# A nanobody against a Rhodococcus nuclear transport factor 2 family protein

The starting design was a 119-residue nanobody (VHH) that met its target, a nuclear transport factor 2 family protein from Rhodococcus, through all three CDR loops. All structures and binding outcomes described here were predicted by computer rather than measured.

Target sequence: MHNNEQAVRALYNAWNVRDLTAWVDAFTPDATWTNVPSGENFTGPEGMEQNYTNWNVPFPDGQVIDITVLSGDDFAVAQFTSSGINKGPMPTANGTVPATNKALAVPFCDVHRLIDGRISATHRYWDNASVIDALGL

Starting nanobody, numbered sequentially rather than by an antibody scheme: QVQLVESGGGLVQAGGSLRLSCAASGSTSDLIIKGWYRQAPGKQRELVATIRRNGDLEYADSVKGRFTISRDNAKNTVYLQMNSLKPEDTAVYYCRHEYFSPFRYPSYWGQGTQVTVSS

Folding the sequences together gives this model.
Amino acid sequence: MHNNEQAVRALYNAWNVRDLTAWVDAFTPDATWTNVPSGENFTGPEGMEQNYTNWNVPFPDGQVIDITVLSGDDFAVAQFTSSGINKGPMPTANGTVPATNKALAVPFCDVHRLIDGRISATHRYWDNASVIDALGL
Amino acid sequence: QVQLVESGGGLVQAGGSLRLSCAASGSTSDLIIKGWYRQAPGKQRELVATIRRNGDLEYADSVKGRFTISRDNAKNTVYLQMNSLKPEDTAVYYCRHEYFSPFRYPSYWGQGTQVTVSS
């Protein structure tokens, strides 16, 4: 028996304490992650590490706070605030967005599917206009 | 997914005026920069004017005081008012939009509108 709420809260704790091993281990080997506003897609352990790194470089002290979870037999939905100061650059295929040193505190929503207490798929949602405005872009 | 349609080009006498429009389809919530570029025959495409989401403006030195960029966010449209036109302003004018989301920075171009300034 697996508590899907506990599994999802453990994922965010792994991020908050910067435990990359625990972050990757939260997922099934074939897991997928979609950042819906950007259209980014990641697959497998290397993909889960890349998604983690993509957020950690621009927000090295970023934290997930105010977590609320709704869960069922094969899913969990987490609502939370992504909080941090943009201290690092944000690399893209066509160059880097320099650090703004501005604070981000934007609501996110993750929809997770789980198999045997491990995350098999995640869709992440946020209001991208709020991110743009917070960073002064 | 994003399409830009320029209009308002044409033939005009030196000293005249034209107003270019660029209407965008699709969402603009991720849009950070709107701009006009131009390309004269045999030359590289060059910046003419930009307007940032926060309202900051930039102009090429060759057009300062003569051209004005503006926008109507409700109509999803950006304008270029071109006054005191010179033969050297003859070019195809292109609208460009630049977008941002974390880890993505795409841009889109219109098909262009011809401006011809006769002496």

In CDR1, D30 hydrogen-bonded to target N128, and I32 lay against target I132 and L137. In CDR2, R53 formed a salt bridge with target D133. In CDR3, F100 touched target M90 and L137, P102 met target W55 and W126, and F103 rested among target E40, N54, W55, P58 and M90. Nearby, S101 and R104 contacted target S38, and Y105 contacted target T92.

Each trial altered the working design, the best so far, and was compared with it.

## Trial 1: K34→A

With K34→A in CDR1, the nanobody's predicted hold on the target tightened. Neither lysine nor alanine made a lasting target contact, although binder D30 newly touched target I132. Removing a long, charged side chain may have helped the loops settle, but the contacts do not establish a cause. A34 entered the working design.

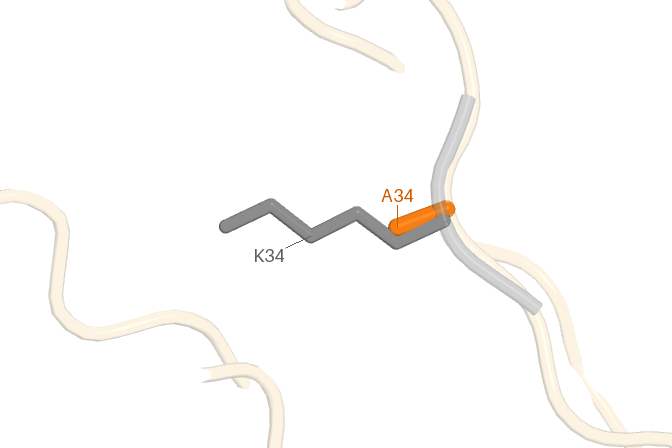
K34→A is shown with no target residue near enough to draw; in the close-ups, the old side chain is gray, the new one orange and target residues blue. Only one of the repeated predictions is pictured each time, with dashes for its possible hydrogen bonds; the text counts only contacts that most of the models share.

## Trial 2: F103→I

For F103→I in CDR3, the prediction was much weaker binding. Isoleucine still reached target E40 and N54 but lost W55 and P58. Neighbouring contacts shifted too: binder F100 exchanged target V97 for V131, P102 left V131, and R104 no longer nestled against S38. A short, branched side chain apparently could not cover the surface that the flat ring had spanned. F103 stayed.

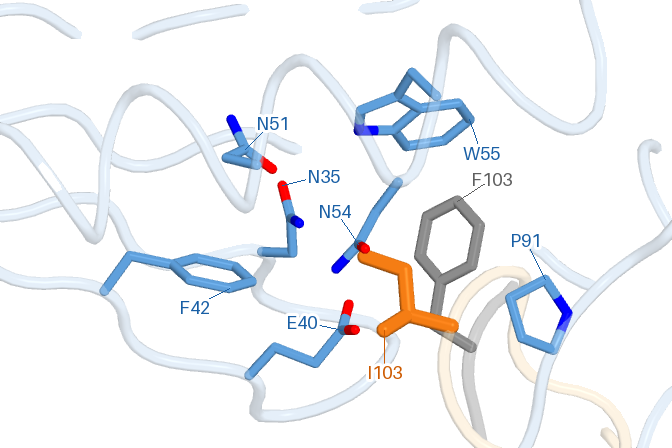
F103→I is shown with target residues including E40, N54 and W55.

## Trial 3: D30→S

When D30→S was introduced in CDR1, predicted binding held about steady. Serine preserved the hydrogen bond to target N128 while giving up the aspartate's packing against N128 and I132. This suggested that the hydrogen bond mattered more than the charge or the extra contact. The working design kept D30.

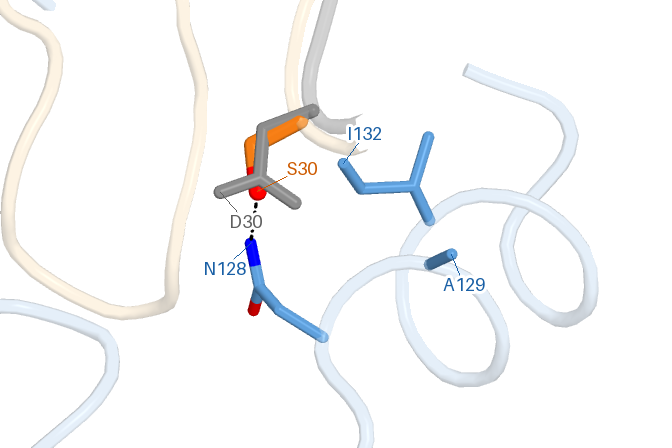
D30→S is shown with target N128, A129 and I132.

## Trial 4: Y105→L

The Y105→L variant in CDR3 was predicted to be a stronger binder than the working design. Tyrosine had touched target T92, with a backbone hydrogen bond to N94. Leucine kept T92, lost that bond and reached V97, while binder D30 slipped away from target I132. A compact aliphatic group probably suited the methyl groups of these threonine and valine strand residues. L105 was carried forward.

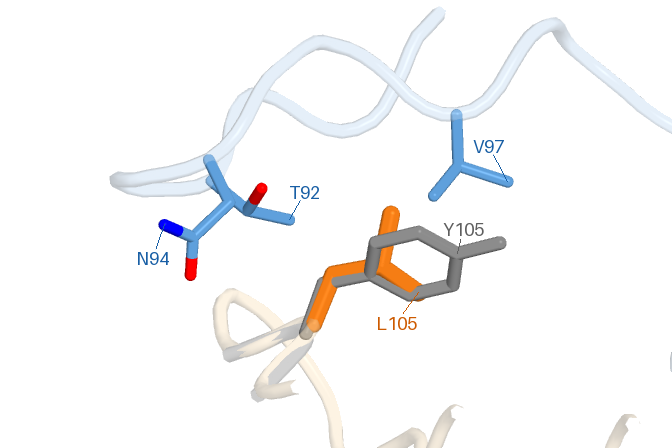
Y105→L is shown with target T92, N94 and V97.

## Trial 5: D30→E and F103→L

The variant pairing D30→E with F103→L was predicted to bind far more loosely. No reliable binding arrangement emerged, so the new contacts could not be read. Glutamate lengthened the side chain that had bonded to target N128, and leucine removed the ring lying against target W55, P58 and M90. This trial could not separate their effects, and neither replacement was kept.

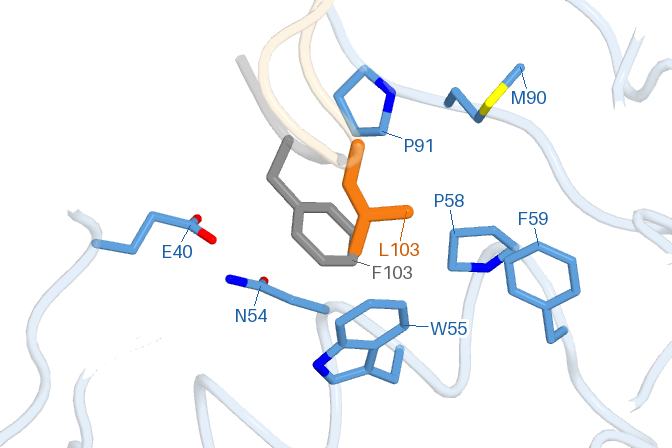
F103→L is shown with target residues including N54, W55, P58 and M90.

## Trial 6: D30→I

With D30→I, the computed hold on the target loosened greatly, and the nanobody could not be placed with confidence. Unlike aspartate and serine, isoleucine has no side-chain group able to hydrogen-bond to target N128. Losing that bond, or adding branched bulk beside the target helix, may explain the result. D30 remained.

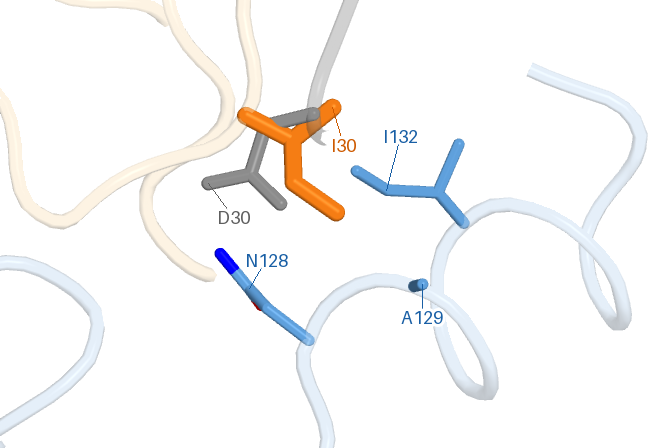
D30→I is shown with target N128, A129 and I132.

## Trial 7: I32→Y

For I32→Y in CDR1, the forecast was sharply weakened binding. Isoleucine had touched both target I132 and L137, whereas tyrosine met only L137. Binder F100 also lost target L135, and L105 lost V97. The larger ring probably fitted this aliphatic patch poorly and disturbed the adjoining CDR3 packing. I32 was retained.

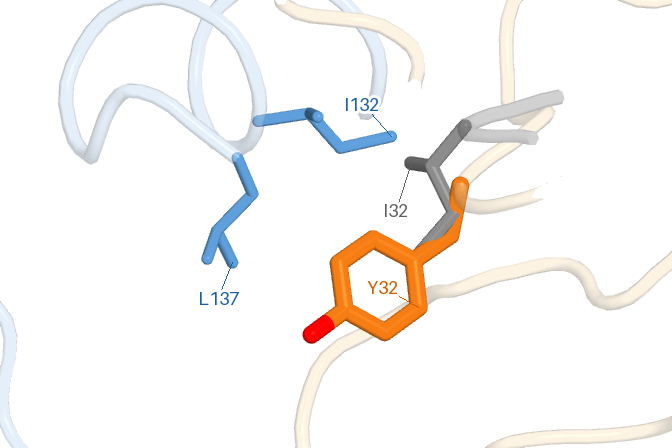
I32→Y is shown with target I132 and L137.

## Trial 8: F103→L

When F103→L was introduced alone, predicted binding declined steeply. Leucine kept target E40 and N54 but lost W55, P58 and M90. Elsewhere, binder D30 gained target I132 and P102 lost V131. As with isoleucine, hydrophobicity without a ring seemed insufficient. This replacement could by itself account for trial 5, leaving the effect of D30→E unknown. F103 stayed.

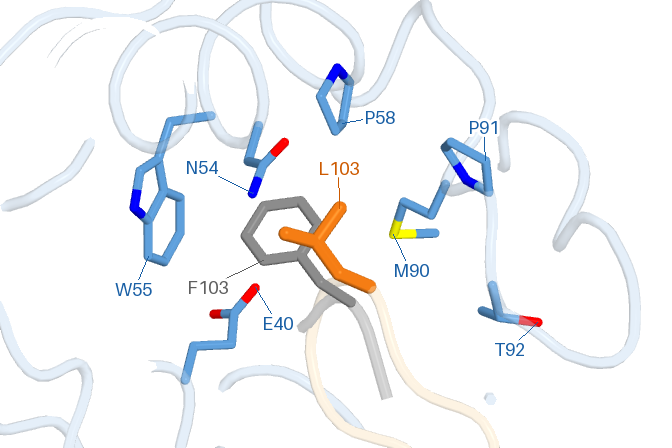
F103→L is shown with target residues including E40, N54, W55, P58 and M90.

## Trial 9: F103→Q

The F103→Q variant was modelled as a much weaker binder than the working design. Glutamine likewise touched target E40 and N54 without reaching W55, P58 or M90. Polar and aliphatic replacements had now fared alike, pointing to the breadth of the aromatic ring as the useful property. The working design was unchanged.

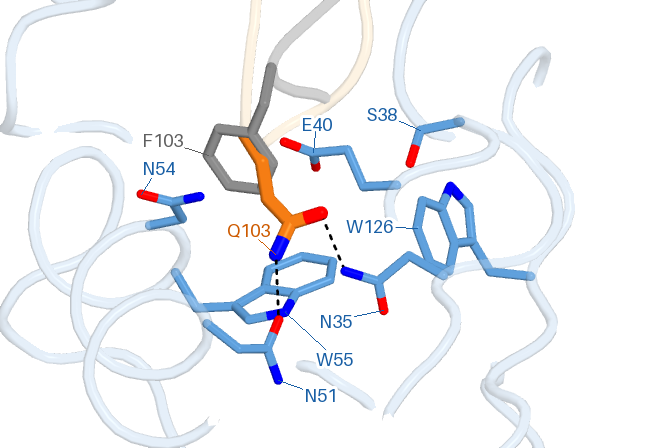
F103→Q is shown with target residues including E40, N54 and W55.

## Trial 10: I32→A

I32→A was expected to leave binding far looser, and it yielded no dependable model of the complex. Alanine's methyl group was presumably too short to bridge target I132 and L137. Together with the tyrosine result, this suggested a need for a medium-sized hydrophobic side chain. I32 remained.

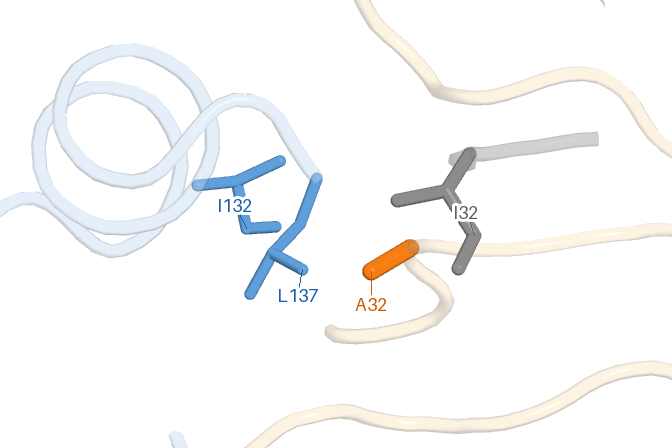
I32→A is shown with target I132 and L137.

## Trial 11: F100→M

With F100→M in CDR3, the expected hold on the target slackened greatly. Phenylalanine had sat among target M90, V97, I132, L135 and L137, with a backbone hydrogen bond to N128. The methionine variant had no well-defined placement. Although also hydrophobic, methionine is slender and flexible, and it may have filled this cluster less well than a rigid ring. F100 was kept.

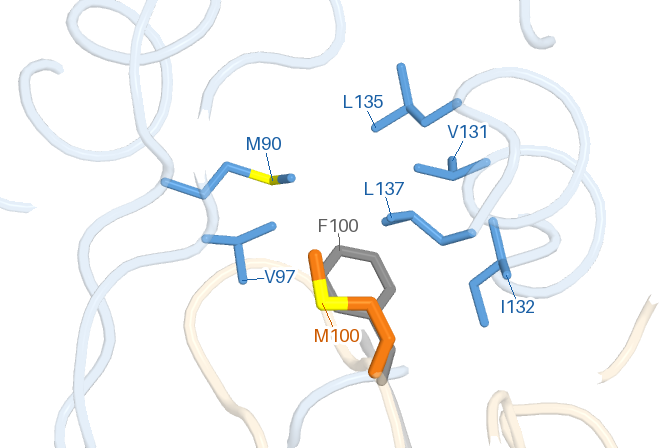
F100→M is shown with target M90, V97, V131, I132, L135 and L137.

## Trial 12: P102→N

For P102→N in CDR3, the computed verdict was much poorer binding, with the nanobody's position left uncertain. Proline had lain against target W55, M90, W126 and V131. Its ring packs well on tryptophan and restricts the backbone, so asparagine may have cost both a nonpolar surface and the shape of the loop. P102 stayed.

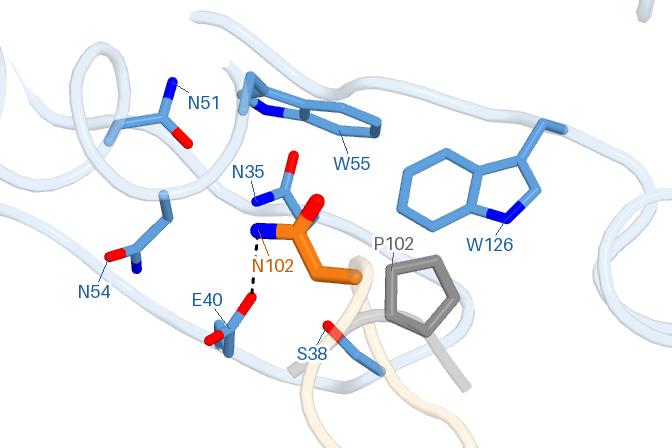
P102→N is shown with target residues including W55 and W126.

## Trial 13: N54→K and S101→F

When the binder's N54→K in CDR2 and S101→F in CDR3 were introduced together, predicted binding improved. Binder N54 had made no persistent contact, whereas lysine reached target G136. Serine had touched only target S38, whereas phenylalanine spread across P37, S38 and N128. Binder P102 meanwhile lost target V131. Both replacements extended the interface, so neither could be credited alone, and both joined the working design.

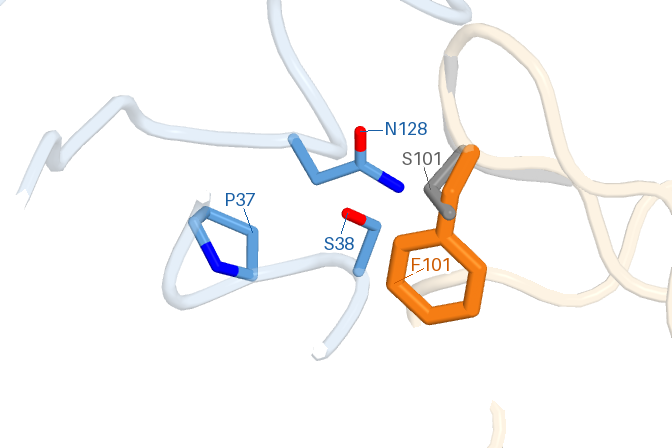
S101→F is shown with target P37, S38 and N128.

## Trial 14: S107→D

The S107→D variant in CDR3 was predicted to bind much like the working design. Neither side chain engaged the target consistently, which probably explains why the added charge mattered little. Binder K54 gained a hydrogen bond to the backbone of target G136, without evident benefit. S107 was retained.

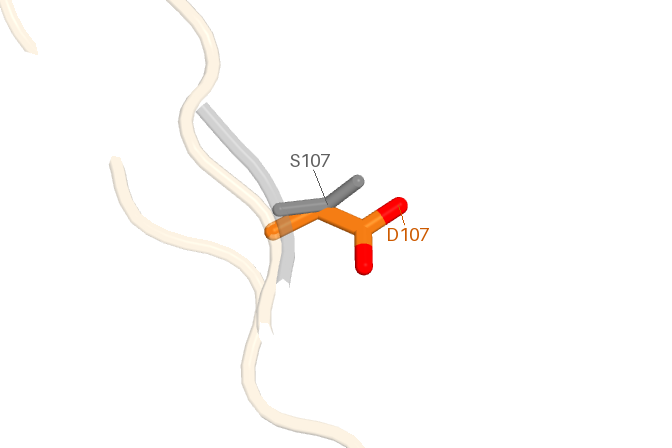
S107→D is shown with no target residue near enough to draw.

## Trial 15: F101→H

The F101→H variant was predicted to bind more loosely than the working design. Histidine kept the contact with target S38, but replaced packing against P37 and N128 with hydrogen bonds to the P37 backbone and to N128. Binder D30 also regained target I132. The new bonds may have done little more than replace bonds to water, while the larger nonpolar ring offered better cover. F101 remained.

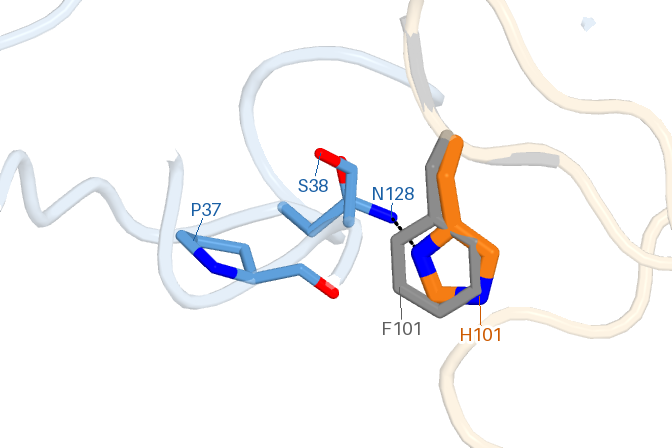
F101→H is shown with target P37, S38 and N128.

## The final design

The best design overall came from trial 13 and carried K34→A, N54→K, S101→F and Y105→L. It was predicted to bind far better than the starting nanobody, with a confidently modelled interface.

Final sequence: QVQLVESGGGLVQAGGSLRLSCAASGSTSDLIIAGWYRQAPGKQRELVATIRRKGDLEYADSVKGRFTISRDNAKNTVYLQMNSLKPEDTAVYYCRHEYFFPFRLPSYWGQGTQVTVSS

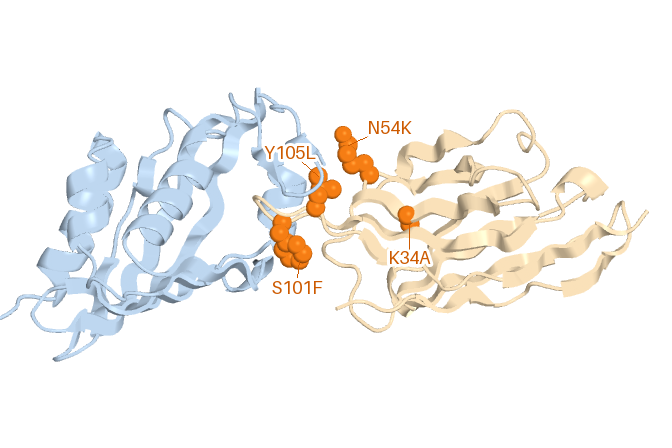
The final complex is shown with the target pale blue, the binder pale orange and the side chains that differ from the start as orange spheres.

## What this target wants from a binder

The predictions favored a core of well-fitted rings in CDR3: F100 in the target's hydrophobic cluster around M90, I132 and L137, P102 against target W55 and W126, and F103 across target W55, P58 and M90. Beside that core, they favored the medium-sized I32 on target I132 and L137, and a small hydrogen-bonding residue, aspartate or serine, at binder position 30 facing target N128.

Around the edges, leucine was preferred to tyrosine at binder position 105, phenylalanine to histidine at 101, and alanine to lysine at 34. Binder K54 was supported only in combination with F101. The salt bridge from R53 to target D133 and the hydrogen bond from R104 to the target S38 backbone persisted but were never tested.

The predictions argued against removing the rings at binder positions 100, 102 and 103, placing a much larger or smaller residue at 32, or putting isoleucine at 30. On this surface, they generally favored close nonpolar fit over additional hydrogen bonds.